User: What surface of this transcriptional regulator does the 94-residue minibinder cover?

Target: MQETVQKKIISLCGSQSELARRLGKNSQTVSVWFRTQVASTEVLNACRVLDWQVTPHELRPDLYPNLTDGLPQQETAHAHNQP

Starting binder: GPLENVTLDDVMREARKLSIEQLVEILEKIAEQPDDPNAKDMGAIVSAALSDKTSDPEVQALINAFFALFPNDDEPFVPKKESLASLMELIREQ

Structure prediction before any mutation:
């Protein structure tokens, strides 16, 4: 996981352990993600519990290559439309 | 030397090649020896690989049961080299 994304997650939820609590995961599972990458099946769940302030593209650009990939359709069309 | 330079990335890469059934069998084998000083590190890695493959609630329940064998702590995940080497051996046996 890129250091800039790690810092963003910690600023949003406070700790790796708090992210784990929100996801219903053991804190060691989430700690492994910070050393490697977020599990593919958990990317959307992680974004949801962070209120979509971290995007699927930011977590897994290899799986979500476009900036708006995986975002809720309402969020894509309404909140983040560029001119 | 060439003897042991197994990284976390190496182990994760090899674990991801295994099936869900193979990873569950490894997790269960690790759980048979909870006093092994490497057991928690190895189980954390296998659990991460399983979470990458499936959201099956039965698999999640096995992962939760595994971590219930150990005291809760918030220590950063820093896997021991011995844990990485031992888990790589278990993966190679599949």
């Amino acid at each position: 996981m890129q250091e800039t994304v790690q810092k963003k997650i910690i600023s949003l939820c406070g700790s790796q352990s708090e992210l784990a609590r929100r996801l219903g995961k053991n804190s060691q599972t989430v700690s492994v993600w910070f050393r490697t990458q977020v599990a593919s099946t958990e990317v959307l769940n992680a974004c949801r519990v962070l209120d979509w302030q971290v995007t699927p593209h930011e977590l897994r650009p290899d799986l979500y290559p476009n900036l708006t990939d995986g975002l809720p359709q309402q969020e894509t069309a309404h909140a983040h439309n560029q001119p | 030397g060439p003897l042991e330079n197994v990284t976390l990335d190496d182990v994760m890469r090899e674990a991801r090649k295994l099936s869900i059934e193979q990873l569950v069998e490894i997790l269960e084998k690790i759980a048979e020896q909870p006093d092994d000083p490497n057991a928690k590190d190895m189980g954390a890695i296998v659990s991460a690989a399983l979470s990458d493959k499936t959201s099956d609630p039965e698999v999640q329940a096995l992962i939760n049961a595994f971590f219930a064998l150990f005291p809760n702590d918030d220590e950063p995940f820093v896997p021991k080299k011995e844990s990485l080497a031992s888990l790589m051996e278990l993966i190679r046996e599949q």

Model: It covers a helix running from about target S27 to R35, the loops on either side, and nearby R60. All structures and outcomes here are computed, with no experimental confirmation. Each variant carries swaps in the binder and is compared with the template, the best design so far.

User: Binder D9, in helix 1, grazes target T36. Binder D52, in helix 3, touches target A39, hydrogen-bonds to S40 and forms a salt bridge with R60. Is D9L with D52E predicted to be a better, worse or equivalent binder?

Model: A better one. L9 rests against target T36, while E52 keeps the aspartate's contacts and adds packing on target S40. A nonpolar side chain and a longer acid may each fit more closely, but their effects cannot be separated. Both enter the template.

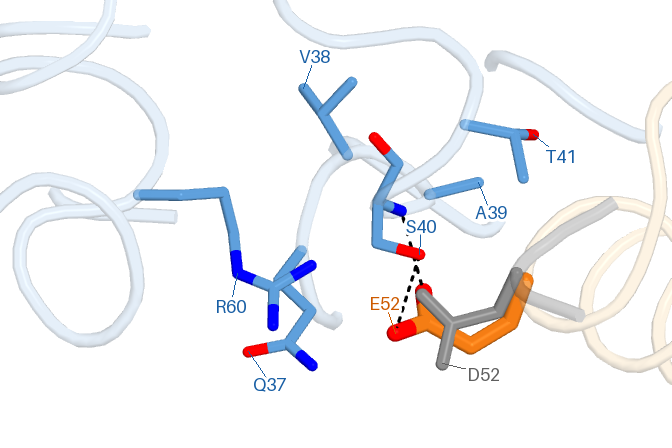
D52E beside target A39, S40 and R60, with the old side chain gray, the new one orange and target residues blue. The close-ups each come from a single predicted structure, whose polar contacts are dashed; the text follows the consensus of the predictions, so the two can differ.

User: Binder F67, in helix 4, lies against target N26 and Q28. What verdict does F67S get?

Model: Unfavourable; predicted binding falls sharply. S67 touches target N26 but loses Q28. New hydrogen bonds from the binder's loop to target S27 apparently cannot replace the ring's broad surface.

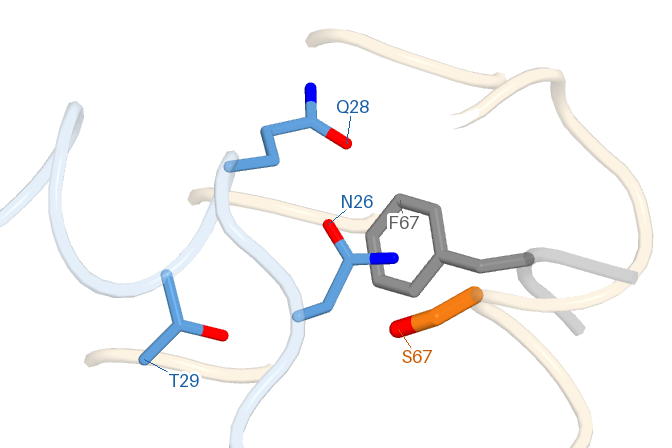
F67S beside target N26, Q28 and T29.

User: Does F67M improve the fit against those same two residues?

Model: No, predicted binding worsens. Methionine reaches both, but binder A44 loses its contact with target Q28. A flexible chain probably supports this patch less well than a rigid ring.

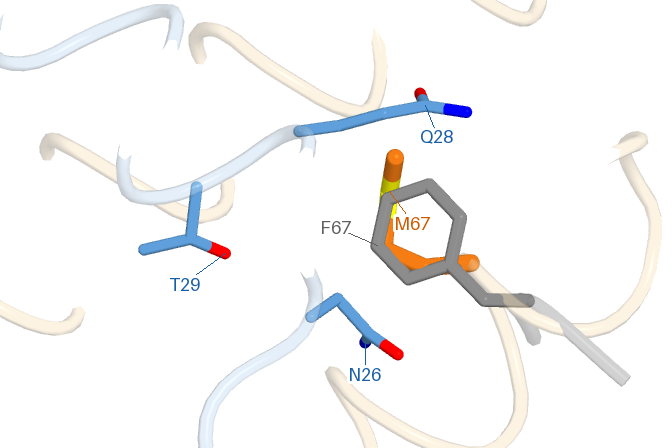
F67M beside target N26, Q28 and T29.

User: Binder E52 engages target A39, S40 and R60. Would E52S bind less well than the template?

Model: Yes, it is predicted to bind far less well, and the binder has no reliable placement. Serine presumably lacks the reach and charge to link target S40 and R60.

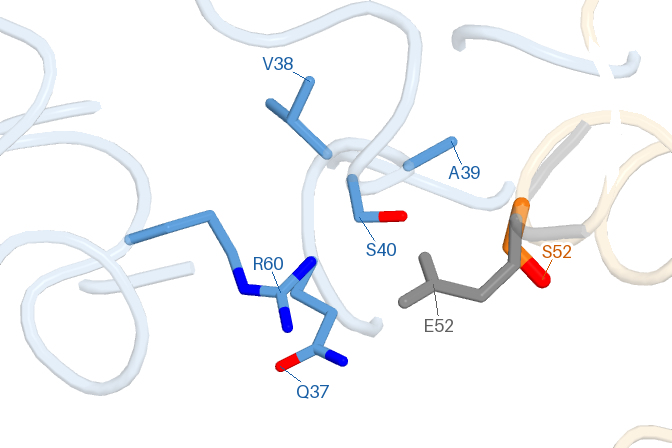
E52S laid onto the template's pose, near target A39, S40 and R60.

User: Binder L8, in helix 1, sits against target R35 and T36. Does L8R send binding up, down or leave it flat?

Model: Far down, by prediction. No dependable arrangement emerges, plausibly because the swap replaces nonpolar packing with a positive charge beside target R35.

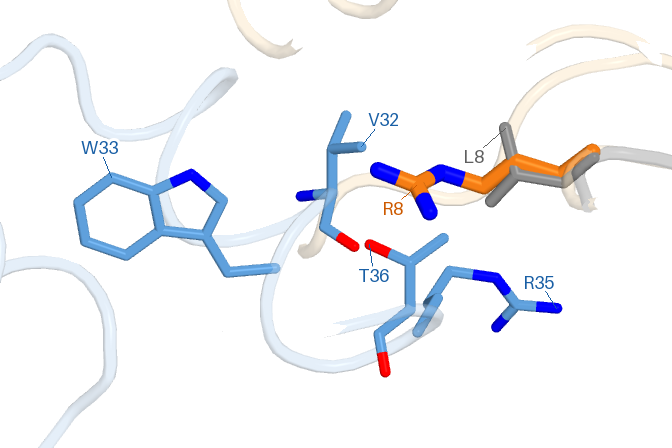
L8R laid onto the template's pose, near target R35 and T36.

User: Back at binder E52, the partner of target S40 and R60, is binding preserved, improved or reduced after E52T?

Model: Greatly reduced in the prediction, with the pose left uncertain. Threonine, like serine, is short and neutral, which again suggests a need for an acid.

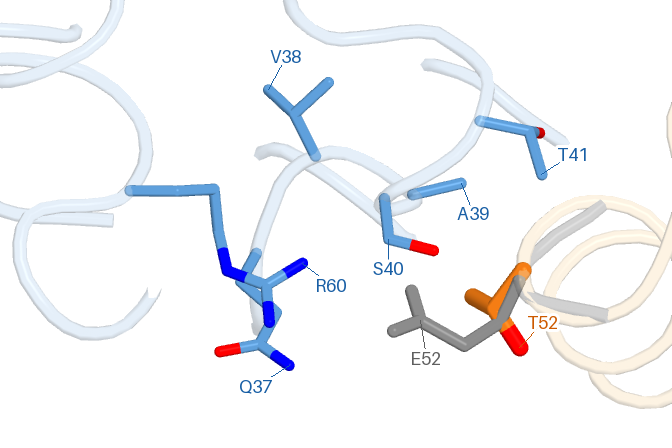
E52T laid onto the template's pose, near target S40, T41 and R60.

User: Binder N64, in helix 4, only brushes target N26. Is N64T better, worse or equivalent?

Model: A worse predicted binder. T64 makes no consistent target contact. Branched threonine may suit the helix poorly, but so faint a lost contact explains little.

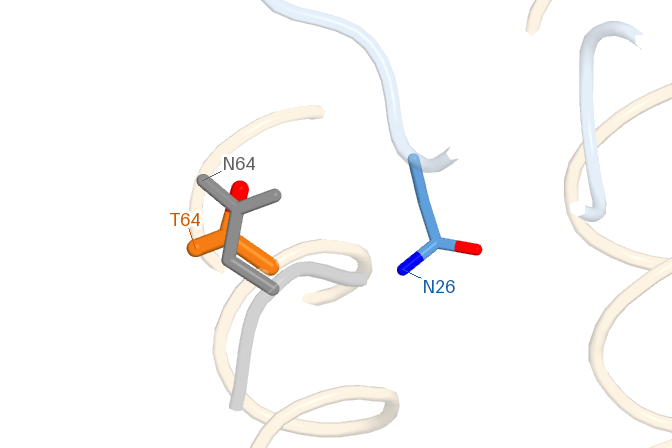
N64T beside target N26.

User: What is the verdict on F67Q, which replaces the ring lying on target N26 and Q28?

Model: Unfavourable; modelled binding drops steeply. Q67 hardly reaches either residue and the binder shifts, gaining some contacts but losing backbone hydrogen bonds to target S40 and T41. The ring may help set the binder's position.

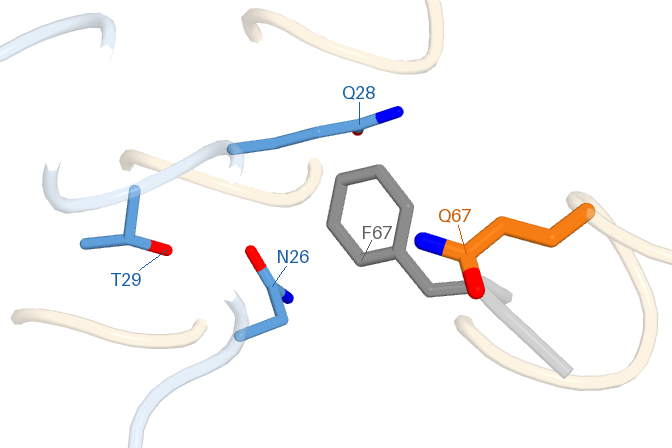
F67Q beside target N26, Q28 and T29.

User: Binder loop residue N72 has no lasting target contact. Does N72D improve complementarity?

Model: No, predicted binding is essentially unchanged. D72 also finds no steady partner, so its charge probably matters little. The template keeps N72.

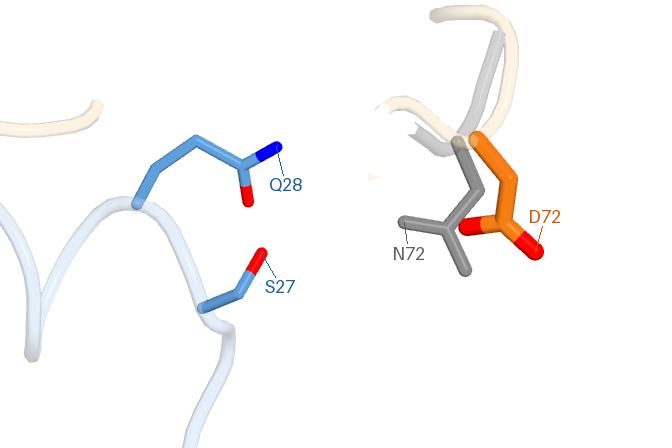
N72D near target S27 and Q28.

User: Binder P79, further along the loop, leans on target R35. Would P79E bind less well?

Model: No, it is expected to bind better. E79 forms a salt bridge with target R35, and binder F77 now lies against that arginine too. Pairing the charge while covering the side chain probably explains the gain. P79E joins the template.

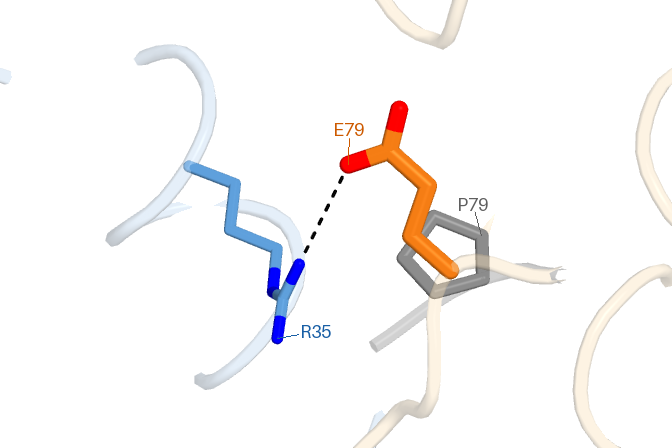
P79E beside target R35.

User: In binder helix 3, A44 touches target Q28 and the S51 backbone hydrogen-bonds to target T41. Up, down or flat for A44N with S51K?

Model: Predicted binding goes far down, with no trustworthy pose. Asparagine might crowd target Q28, or lysine might repel target K25, but neither swap can be blamed alone.

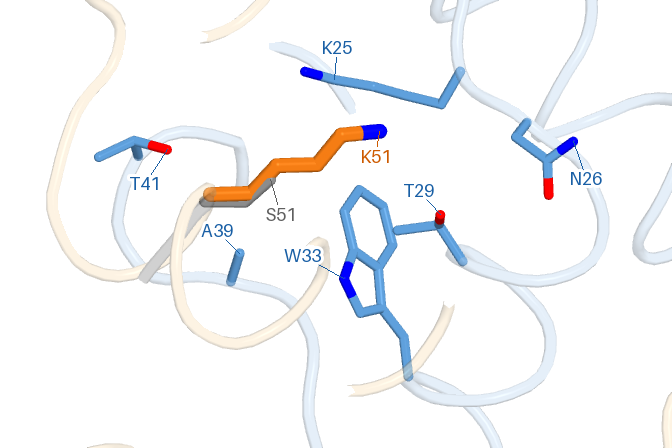
S51K laid onto the template's pose, near target K25, W33 and T41.

User: Binder loop residue E75 skims target S27 and Q28. Does E75Y preserve, improve or reduce binding?

Model: It greatly reduces computed binding. Y75 merely grazes target Q28, and the contacts do not explain so large a loss.

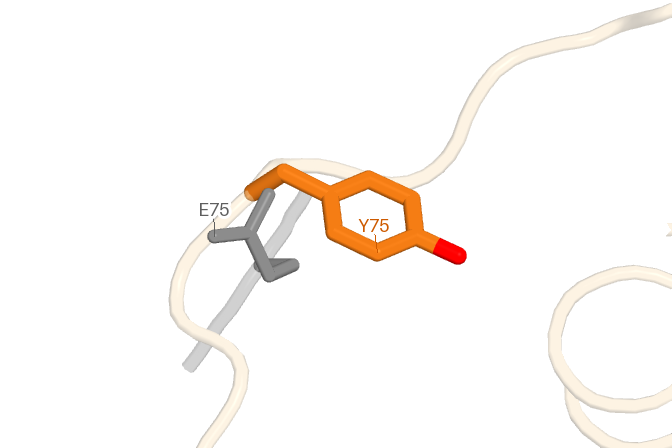
E75Y with the old binder laid onto the new pose and no target residue close enough to draw.

User: Binder Q60, in helix 4, lies against target K25 and hydrogen-bonds to it. How does Q60A rate?

Model: As a worse predicted binder. A60 holds no stable contact, probably because a methyl group can neither reach the lysine nor accept its hydrogen bond.

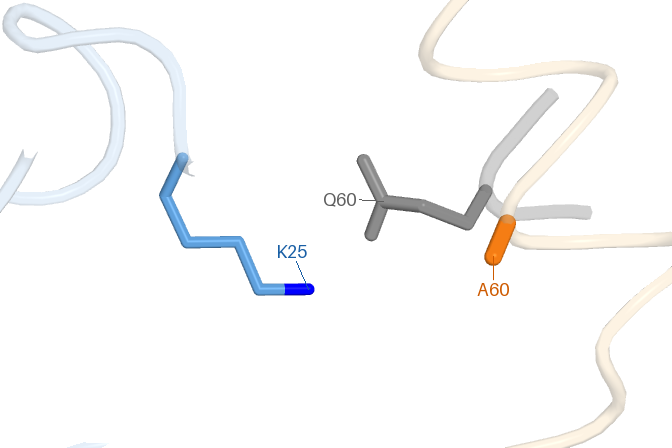
Q60A beside target K25.

User: Binder loop residue D73 lightly touches target S27 and Q28. What verdict would you give D73E?

Model: Neutral; predicted binding is flat. E73 makes backbone hydrogen bonds to both, while binder F77 loses its packing on target S31. The gains and losses may cancel, and D73 stays.

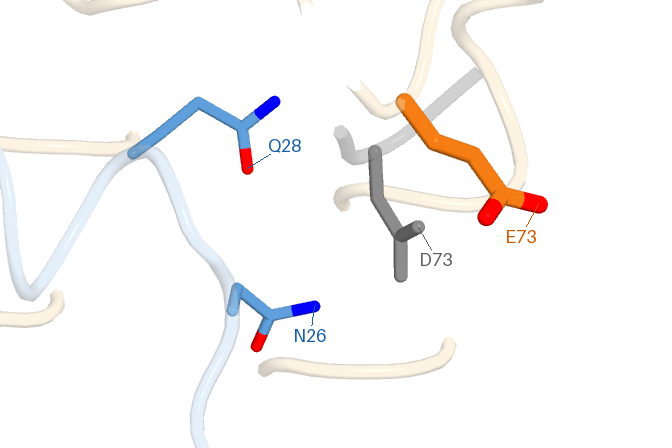
D73E near target N26 and Q28.

User: In this template, binder F67 rests on target N26. Does F67L improve the fit?

Model: No, modelled binding becomes much worse. Leucine still meets target N26, but binder S47 loses its hydrogen bond to target T29. Being nonpolar seems insufficient without the ring's size and shape.

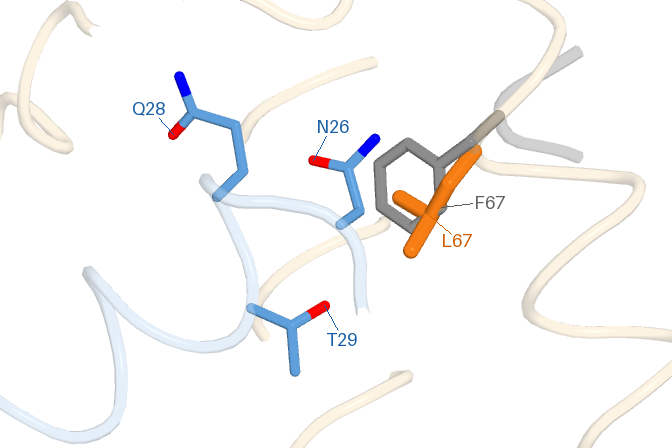
F67L beside target N26, Q28 and T29.

User: With E79 now present, would replacing that ring on target N26 through F67M weaken binding?

Model: Yes, this time the predicted loss is large. M67 only brushes target Q28, and the binder shifts, forming other contacts but giving up hydrogen bonds to target T29 and T41. This too suggests that the ring steadies the pose.

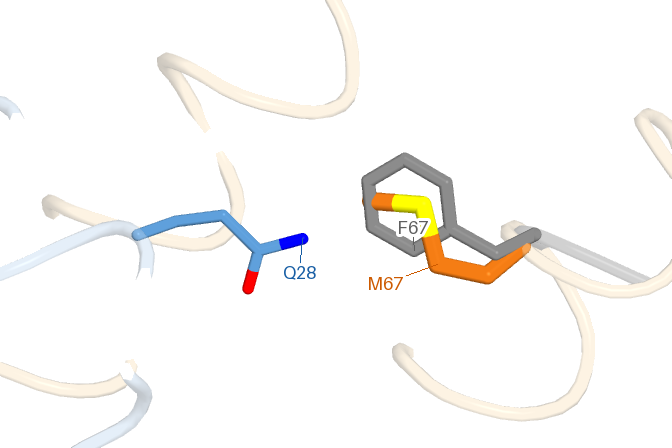
F67M near target Q28, with the old binder laid onto the new pose.

User: Binder D41, in helix 3, has no regular target partner. Up, down or flat for D41T?

Model: Flat, as modelled. T41 just reaches target Q28, and binder F77 loses a backbone hydrogen bond to target S31. The position seems peripheral, and D41 stays.

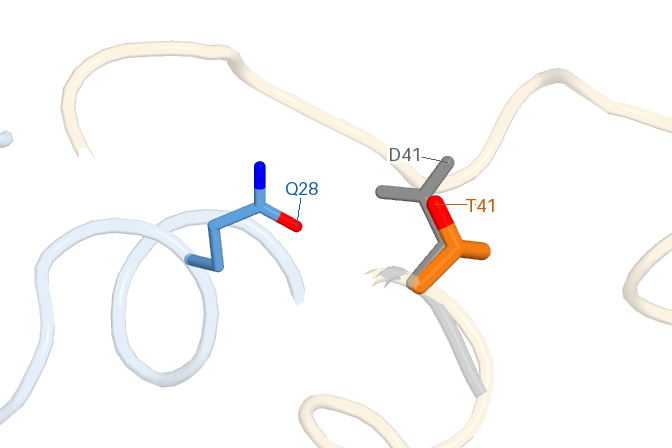
D41T near target Q28.

User: Binder S51 meets target T41 through a backbone hydrogen bond. Is binding preserved, improved or reduced after S51H?

Model: Improved, in the prediction. H51 keeps that bond and settles against target K25 and W33, while binder E52 regains contact with target A39. The ring probably covers surface that serine cannot reach. S51H enters the template.

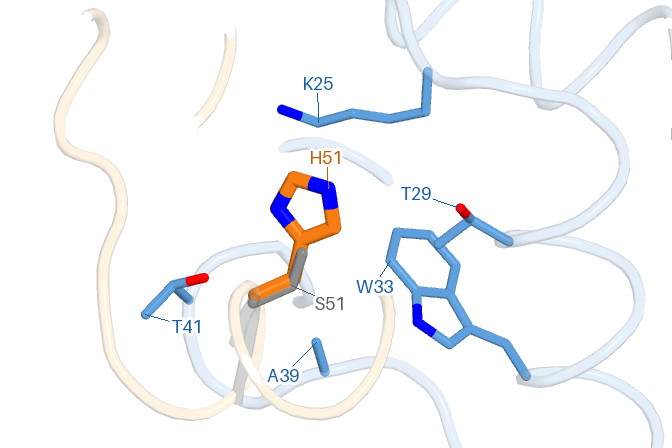
S51H beside target K25, W33 and T41.

User: The backbone of binder E75 now hydrogen-bonds to target Q28. Is E75W better, worse or equivalent?

Model: Equivalent in predicted binding. W75 keeps the bond, which needs no particular side chain, though that leaves tyrosine's poor result on the earlier template unexplained. E75 stays.

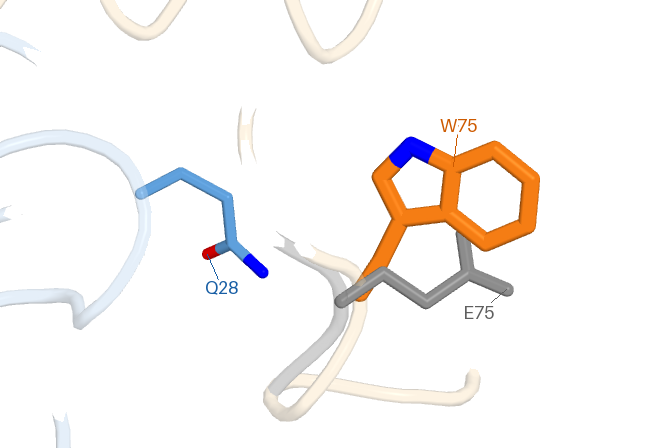
E75W near target Q28.

User: Which design ranks best overall?

Model: The one carrying D9L, S51H, D52E and P79E, which is predicted to bind far better than the start and has a confidently modelled interface.

Final binder: GPLENVTLLDVMREARKLSIEQLVEILEKIAEQPDDPNAKDMGAIVSAALHEKTSDPEVQALINAFFALFPNDDEPFVEKKESLASLMELIREQ

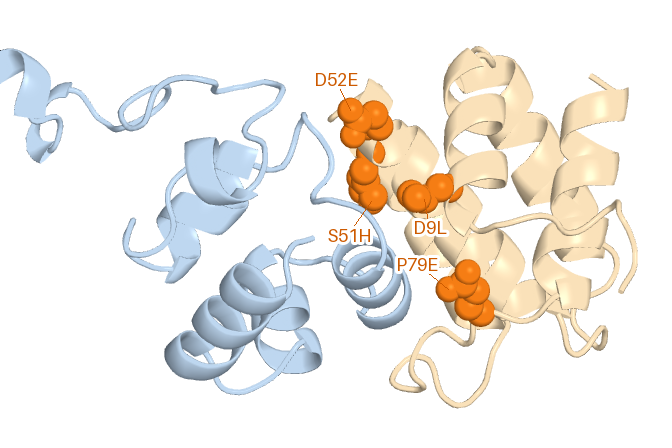
The final complex, with the target pale blue, the binder pale orange and side chains that differ from the start as orange spheres.

User: What does this target want from a binder?

Model: The predictions favor acids facing its arginines: binder E52 at target S40 and R60, and binder E79 at target R35. They favor rings at binder F67, over target N26 and Q28, and at binder H51, against target K25 and W33. Binder L8 supplies nonpolar packing on target R35 and T36, alongside binder L9, whose separate contribution is unknown. Binder Q60 offers target K25 a long hydrogen-bonding side chain.

On the binder, they disfavor short neutral residues at 52, arginine at 8, alanine at 60, threonine at 64, tyrosine at 75, A44N combined with S51K, and every replacement tried for F67.